The target was a DUF559 domain-containing protein from Actinomycetes: MALENEKYVLDLCDEVLGQPARRQHRFDGLLGDPSPKTGRQVKLPVDAYWPDLKLIVEFYERQHSESVKHFDKPDVMTVSGVHRGIQRAIYDQRRFDYAKEHGLTVIAIEMKEFTVVKKKIVPNDTSDIKIVKKHLAAFLK

The starting binder was an antibody Fv: VH: EVQLEESGGGLVTPGGSLRLSCAASGYTLSSYDSSWVRQTPEKRLEWVAFILRDLDITSYPDTVKGRFTISRDDAKNTLYLQMSSLQSEDTAMYYCTRSKSGKPEYWGRGTTLTVSS VL: QAVVTQESALTTSPGETVTLTCRSSTGAVTDGYWVNWVQEKPDHLFTGLIGATNSRNAGVPVRFSGSLIGGKAALTITGAQTEDEAIYFCALGLRRRWVFGGGTKLTVL

Predicted structure:
Amino acid sequence: MALENEKYVLDLCDEVLGQPARRQHRFDGLLGDPSPKTGRQVKLPVDAYWPDLKLIVEFYERQHSESVKHFDKPDVMTVSGVHRGIQRAIYDQRRFDYAKEHGLTVIAIEMKEFTVVKKKIVPNDTSDIKIVKKHLAAFLK
Amino acid sequence: EVQLEESGGGLVTPGGSLRLSCAASGYTLSSYDSSWVRQTPEKRLEWVAFILRDLDITSYPDTVKGRFTISRDDAKNTLYLQMSSLQSEDTAMYYCTRSKSGKPEYWGRGTTLTVSS
Amino acid sequence: QAVVTQESALTTSPGETVTLTCRSSTGAVTDGYWVNWVQEKPDHLFTGLIGATNSRNAGVPVRFSGSLIGGKAALTITGAQTEDEAIYFCALGLRRRWVFGGGTKLTVL
């Protein structure tokens, strides 16, 4: 379900850029928090990576900024989803920090920018490619 | 069903100009990416122009950049290649192609351009 | 600019498996390229077979498959048929730009 929305949007990115990404790419130095049980860290994936463009695209199905806003409200701090929202914000920041250190650009594309019905993007070939083109404009020369 | 028909080829002297047309039927031209590809007398294939669906983003190889322009007329469902400053090396059979997501699907039957004095 | 190289000719027999290759002068053909395979039959009849390295176009027989092998793009015909006698071109795509190989003449005897 979520992978179908992500695949749709990232396929449009490939089409606009005229080349395929590496999907779910993992960089050696981009790590999640250690497991509390084992101490092990796993590499964090990025949704799409074009090495020759030095470009990462992340597709967000939930508003990460909305999770951060809820994070600032006292009542929301006690909801079971708040911890997940905090971790997601931390990992998103690690991706940006890693990219900055390595001369990579991170572009975020949010599902809400598209027409969504029942958590699925309703494809509109004409409008959707324009949304993606606007995000990627700096890489199209 | 899906058909691409090129026209407008002919004999042109060096330095001349010519416009090729590609009539598309069985689909909406602007919903797919379009290209012009040529086959030289030596049987080599060369890509010469690309236009992205629904957008006016184009690309060209250096050998034709500045001389060739790809365009489309959505009302006529027709793709064009405007060529100027033609050289003998431009002699070829010219094909229009339809593709989506980097997958060329259909080719026309081609139209011949000869550049000769 | 990259030069894309293919075998000039290959001969096979009906029922056999044959593999055509496509290499680039600039280095390995990686998953960072779109790789396309196009078939030319007599009287300039061109048909797109495979795009995006391994994706068959609609109506293309399953005996055709695309892959990356040893730094080259590959088109494999598993169980070749006499109708597969044709010229096969590969094309490498990057940044909406395409470079074609010289083509492989496949003879099926």
């Amino acid at each position: 379900m979520a992978l179908e929305n992500e695949k749709y949007v990232l396929d449009l990115c490939d089409e606009v850029l005229g080349q395929p990404a590496r999907r779910q790419h993992r960089f050696d130095g981009l790590l999640g928090d250690p497991s509390p049980k084992t101490g092990r860290q796993v590499k964090l994936p990025v949704d799409a990576y074009w090495p020759d463009l030095k470009l990462i695209v992340e597709f967000y199905e939930r508003q990460h900024s909305e999770s951060v806003k809820h994070f600032d409200k006292p009542d929301v701090m006690t909801v079971s989803g708040v911890h997940r929202g905090i971790q997601r914000a931390i990992y998103d920041q690690r991706r940006f920090d890693y990219a900055k250190e390595h001369g990579l650009t991170v572009i975020a594309i949010e599902m809400k920018e598209f027409t969504v019905v029942k958590k699925k993007i309703v494809p509109n070939d004409t409008s959707d490619i324009k949304i993606v083109k606007k995000h990627l404009a700096a890489f199209l020369k | 069903e899906v058909q691409l028909e090129e026209s407008g080829g002919g004999l042109v002297t060096p330095g001349g100009s010519l416009r090729l047309s590609c009539a598309a039927s069985g689909y909406t031209l602007s919903s797919y990416d379009s290209s012009w590809v040529r086959q030289t007398p030596e049987k080599r294939l060369e890509w010469v122009a690309f236009i992205l669906r629904d957008l006016d983003i184009t690309s060209y190889p250096d050998t034709v950049k500045g001389r060739f322009t790809i365009s489309r007329d959505d009302a006529k469902n027709t793709l064009y290649l405007q060529m100027s400053s033609l050289q003998s090396e431009d002699t070829a059979m010219y094909y229009c192609t339809r593709s989506k997501s980097g997958k060329p699907e259909y080719w026309g039957r081609g139209t011949t351009l000869t550049v000769s004095s | 600019q990259a030069v894309v190289t293919q075998e000039s000719a290959l001969t096979t027999s009906p029922g056999e498996t044959v593999t055509l290759t496509c290499r680039s002068s600039t280095g390995a053909v990686t998953d960072g390229y779109w790789v396309n395979w196009v078939q030319e039959k007599p009287d300039h009849l061109f048909t797109g077979l495979i795009g995006a390295t391994n994706s068959r176009n609609a109506g293309v027989p399953v005996r055709f498959s695309g892959s990356l092998i040893g730094g080259k793009a590959a088109l494999t015909i598993t169980g070749a048929q006499t109708e597969d006698e044709a010229i096969y071109f590969c094309a490498l795509g990057l940044r909406r730009r395409w470079v074609f190989g010289g083509g492989t003449k496949l003879t099926v005897l």

The site comprised helical residues around Glu15, Asp52 and Asp125 to Lys133, together with loop residues from Gly18 to Arg22 and at Leu140 and Lys141. Binder residues carry H: (heavy) or L: (light) and are numbered sequentially along each chain; target residues have no prefix. All structures and binding outcomes were computed, not measured.

## Mutant 1

The predicted affinity of H:R53P with L:G32N and L:Y33F came out far behind the starting design. H:Arg53, in CDR-H2, had formed a salt bridge with Glu15, packed against Ile129 and hydrogen-bonded to the Asp125 backbone. Proline, uncharged and unable to donate a hydrogen bond, only grazed Thr126. The pose changed, with L:Asn32 against Arg23 and L:Phe33 lacking steady contact. Losing arginine was a plausible cause, though not isolated.

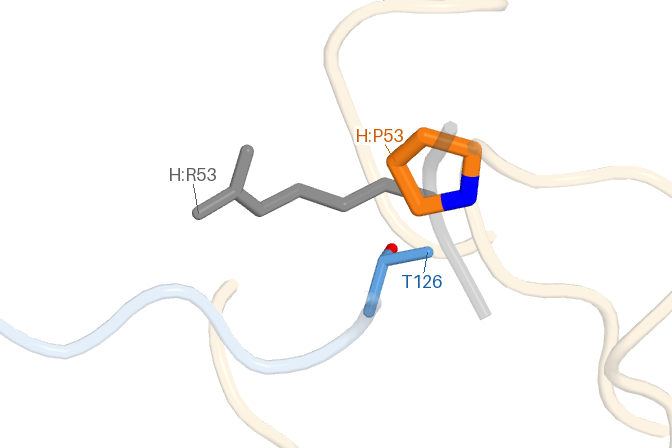
H:R53P near Thr126, with the old binder laid onto the new pose (old side chain gray, new orange, target residues blue). These views use one predicted model apiece and draw its polar contacts as dashes; only those that persist from model to model count as bonds in the text.

## Mutant 2

H:D54S, L:G32N and L:L94F were predicted to bind on par with the start, which remained the best design so far. H:Ser54 loosened aspartate's contact with Thr126, L:Asn32 packed against Pro51, and L:Phe94 lay against Asp52 where leucine had met Gln19. H:Arg53 exchanged its hydrogen bond to Asp125 for a salt bridge. Gains and losses may have cancelled.

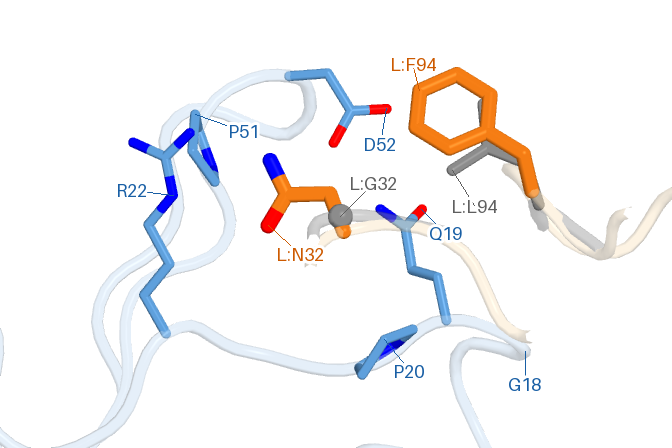
L:G32N and L:L94F near Gln19, Pro20, Pro51 and Asp52.

## Mutant 3

As for H:R53N with L:D31F, modelled binding ended up much worse. No reliable pose emerged. Both original residues had formed salt bridges, H:Arg53 with Glu15 and L:Asp31, in CDR-L1, with Arg22. Neutral replacements could supply neither, which may explain the decline.

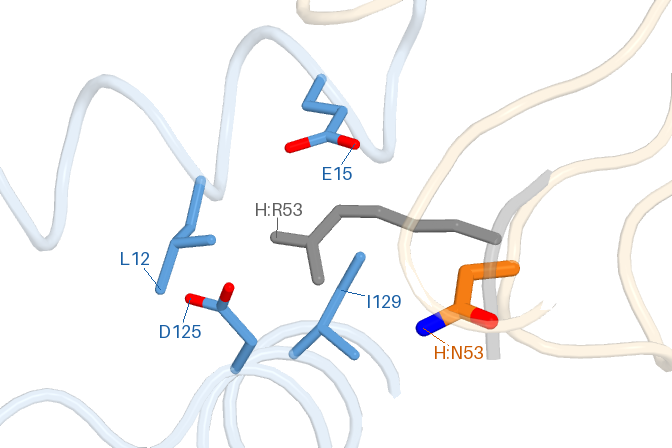
H:R53N laid onto the earlier pose, near Leu12, Glu15, Asp125 and Ile129.

## Mutant 4

The computed verdict on H:L52D, H:R53N and L:R95F was greatly worsened binding. The model could not place this mutant with confidence. H:Leu52 had packed against Glu15 and Val16, so aspartate would bring negative charge beside an acid. Phenylalanine could not reproduce the salt bridge between L:Arg95, in CDR-L3, and Asp52. Any of the three substitutions could have contributed.

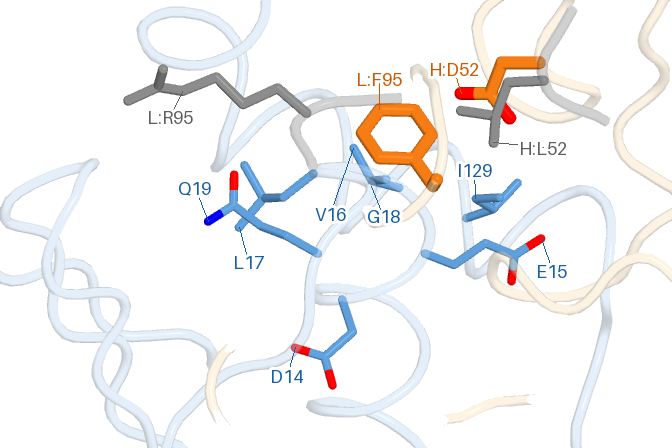
L:R95F and H:L52D laid onto the earlier pose, near Asp14 through Gln19.

## Mutant 5

H:L52Y with H:R53Q merited a look because it was predicted to impair binding severely. Again the pose was uncertain. Glutamine kept hydrogen-bonding capacity but lacked arginine's charge for Glu15, and tyrosine may have been too bulky for leucine's place beside Val16.

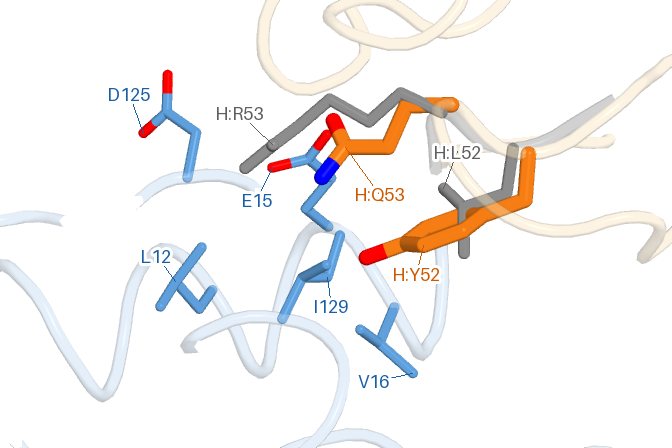
H:R53Q and H:L52Y laid onto the earlier pose, near Glu15, Val16 and Asp125.

## Mutant 6

For H:L52I, L:D31F and L:R96W, the model returned impaired binding. L:Arg96 had hydrogen-bonded to the backbone at Val16, Leu17, Gly18 and Leu140. Tryptophan, with fewer donors, bonded to the Glu15 backbone and otherwise packed. L:Phe31 lost the Arg22 salt bridge, H:Ile52 traded Val16 for Ile129, and H:Leu55 and H:Ile57 left Lys133. New heavy-chain contacts with Asp125 apparently did not compensate.

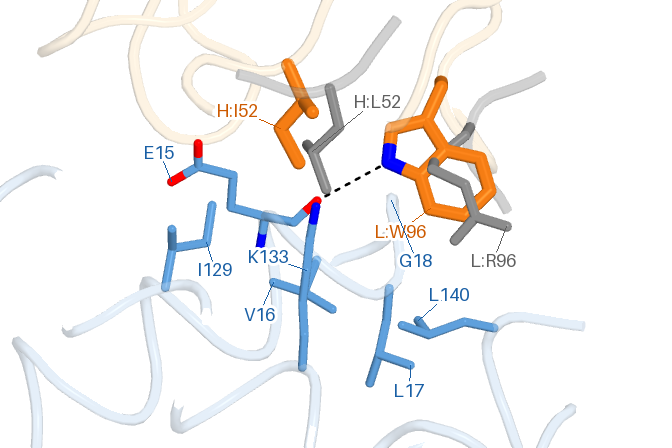
L:R96W and H:L52I near Glu15 through Gly18, Ile129 and Leu140.

## Mutant 7

Set against the start, the predicted affinity of H:D33S, H:D54G and L:G32S came out ahead. H:Asp33, in CDR-H1, had sat close to the like-charged Glu15; neutral serine touched it lightly, probably relieving repulsion. H:Gly54 gave up packing on Thr126 but removed another negative charge. L:Ser32 brushed Arg22 and Pro51 as well as Gln19 and Pro20, and the H:Ser101 backbone gained a hydrogen bond to Glu15. Credit could not be divided, and all three were carried forward as the best design so far.

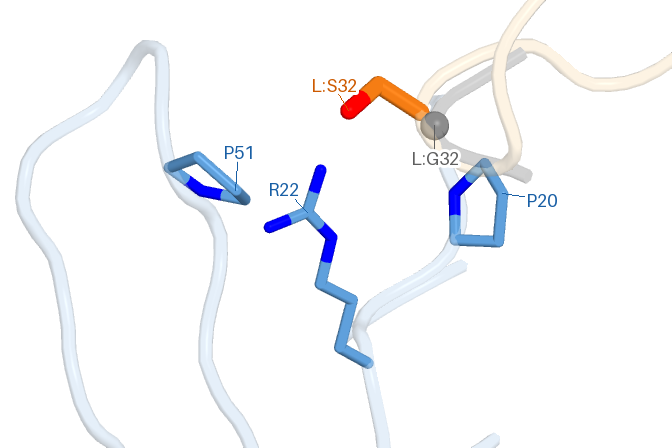
L:G32S near Pro20, Arg22 and Pro51.

## Mutant 8

H:G54Y with L:G93S was predicted to bind more tightly than mutant 7. Glycine had scarcely reached Lys130, whereas H:Tyr54 packed against Asp125, Thr126 and Ile129, a helical surface suited to a broad ring. Neighbouring H:Arg53 lost its Ile129 contact and its hydrogen bond to the Asp125 backbone. L:Ser93 only skimmed Gly18, as glycine had, making tyrosine the likelier contributor, though it was not tested alone. Both were kept, and this became the best design so far.

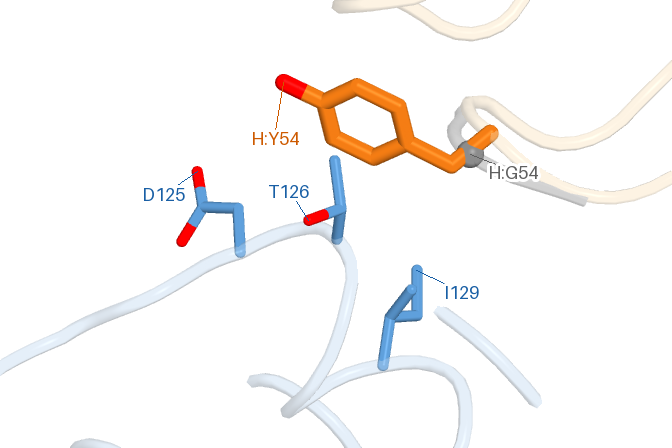
H:G54Y near Asp125, Thr126 and Ile129.

## Mutant 9

With H:S101G, L:N54S and L:W98F, expected binding ended up about as good as that of mutant 8. In CDR-H3, H:Gly101 made a backbone hydrogen bond to Glu15, which serine had only brushed in mutant 8. Neither light-chain position held steady contact before or after. Nothing was carried forward.

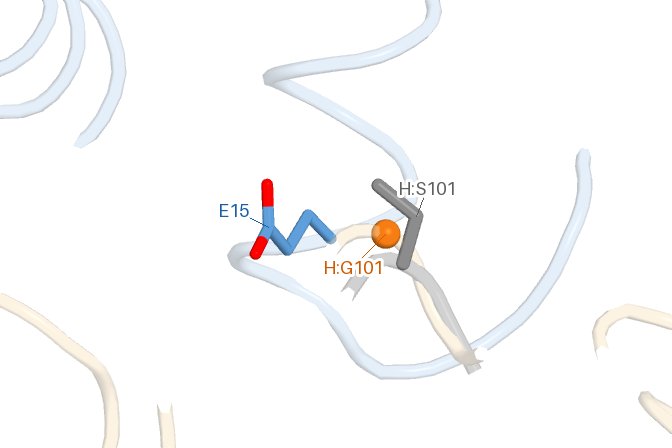
H:S101G near Glu15.

## Mutant 10

The predicted verdict on H:S101G, H:P104I and L:N54S was steady binding, leaving mutant 8 in place. This time H:Gly101 merely grazed Glu15, suggesting that its hydrogen bond was marginal. The other two positions stayed off the target, while L:Arg96 regained a backbone hydrogen bond to Gly18.

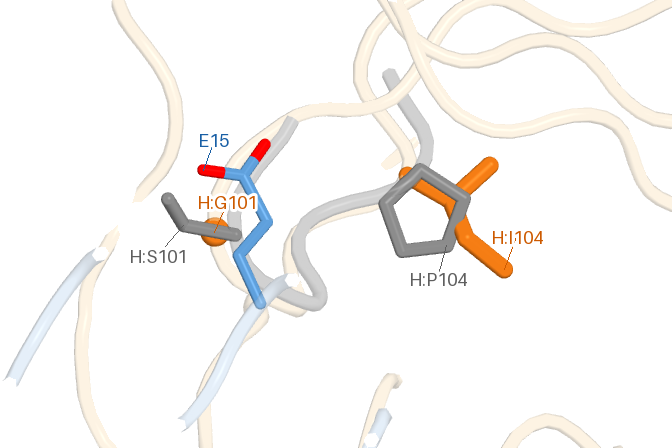
H:S101G and H:P104I, with Glu15 drawn.

## Mutant 11

H:S101G with H:P104I was of interest because it did not move predicted binding. Contacts at both positions were unchanged, though L:Arg96 lost its packing on Leu140. Comparison with mutant 10 suggested that L:N54S mattered little. Neither substitution was kept.

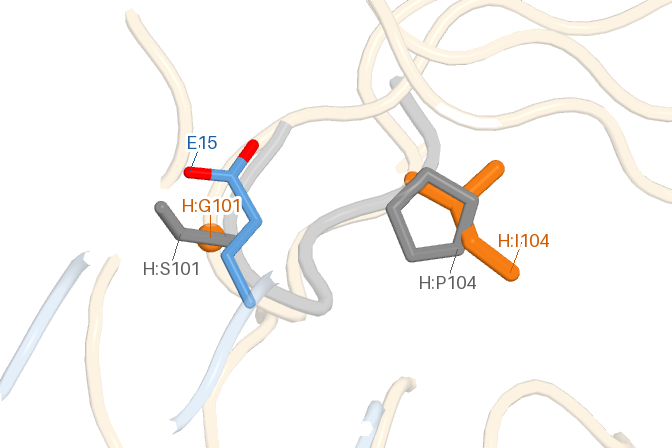
H:S101G and H:P104I, shown with Glu15.

## Mutant 12

For H:K100R, L:R95Q and L:R96P, the model indicated weaker binding than for mutant 8. L:Gln95 lost arginine's salt bridge to Asp52, hydrogen bond to Gly18 and packing on Leu53. L:Pro96 could not donate hydrogen bonds to the Val16 and Leu17 backbone and only brushed Lys141. H:Arg100 lost lysine's faint contacts. New hydrogen bonds from L:Ser32 to Arg22 and L:Tyr33 to Asp52 seemingly could not replace the CDR-L3 arginines.

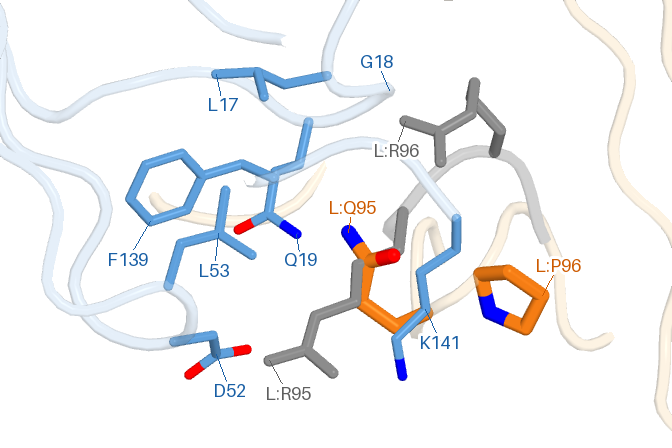
L:R95Q and L:R96P near Leu17, Gly18, Asp52, Leu53 and Lys141.

## Mutant 13

The computed affinity of H:L29I, H:S101G and H:P104I came out even with mutant 8, which was retained. H:Ile29, like leucine, had no steady target contact, and H:Gly101 and H:Ile104 behaved as in mutant 11. Swapping similar hydrophobic residues away from the interface apparently offered little.

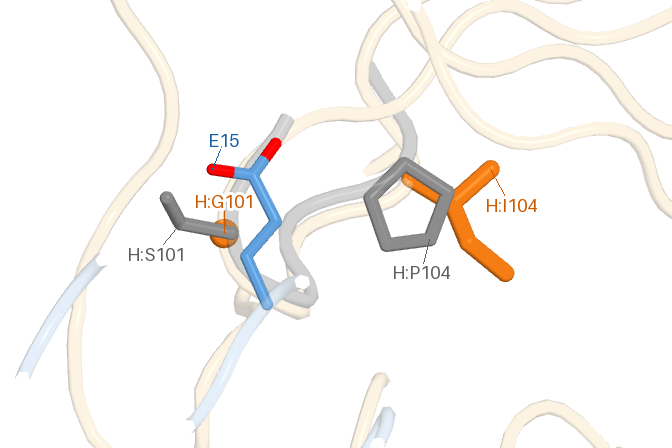
H:S101G and H:P104I in this mutant, with Glu15.

## Mutant 14

H:L52I, L:Y33F and L:R96Q were predicted to bind more loosely than mutant 8. H:Ile52 kept Val16 but lost Glu15, while L:Phe33 grazed Pro20 as tyrosine had. The shorter, neutral L:Gln96 hydrogen-bonded to the Glu15 and Val16 backbone, giving up arginine's hold on Leu17 and Leu140. As in mutant 6, H:Leu52 and L:Arg96 changed together, so their effects could not be separated.

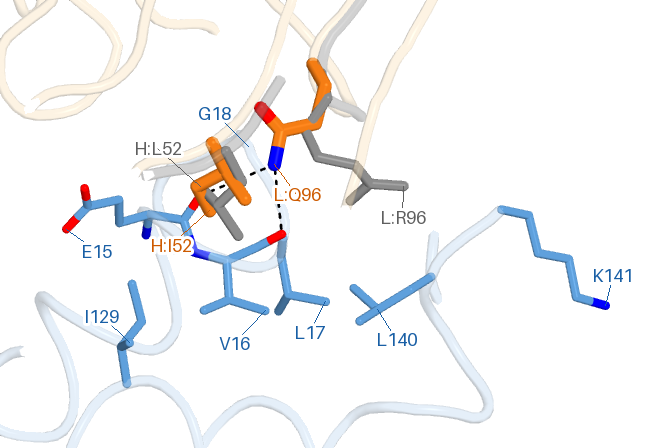
L:R96Q and H:L52I near Glu15 through Gly18 and Leu140.

## The resulting design

Mutant 8 was the best overall, with a confidently modelled interface and better predicted binding than the start. It carried H:D33S, H:D54Y, L:G32S and L:G93S: VH: EVQLEESGGGLVTPGGSLRLSCAASGYTLSSYSSSWVRQTPEKRLEWVAFILRYLDITSYPDTVKGRFTISRDDAKNTLYLQMSSLQSEDTAMYYCTRSKSGKPEYWGRGTTLTVSS VL: QAVVTQESALTTSPGETVTLTCRSSTGAVTDSYWVNWVQEKPDHLFTGLIGATNSRNAGVPVRFSGSLIGGKAALTITGAQTEDEAIYFCALSLRRRWVFGGGTKLTVL

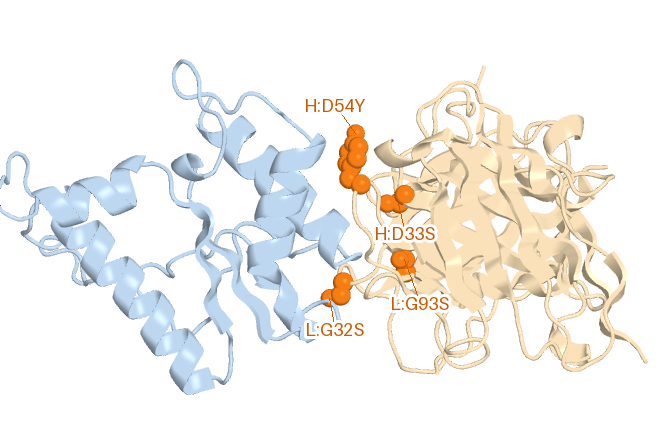
The whole complex, target pale blue and binder pale orange, with side chains that differ from the start as orange spheres.

## What the target favored

The predictions favored positive charge facing the target's acids: H:Arg53 for Glu15 and Asp125, and L:Arg95 for Asp52. They also favored the long hydrogen-bond donor L:Arg96 for the Val16 and Leu17 backbone. L:Asp31 supplied the opposite charge for Arg22.

Packing came from H:Leu52 against Glu15 and Val16, aromatic H:Tyr54 against Asp125, Thr126 and Ile129, and aliphatic H:Leu55 and H:Ile57 around Lys133. L:Trp34 and L:Leu94 covered the loop around Gln19.

The predictions argued against negative charge beside Glu15, where a small neutral residue appeared to suit H:33, and against replacing H:Leu52, H:Arg53, L:Asp31, L:Arg95 or L:Arg96. Every mutant that replaced one of these fared worse, most sharply when H:Arg53 was lost, although other substitutions always came along. Changes confined to the periphery offered no predicted gain.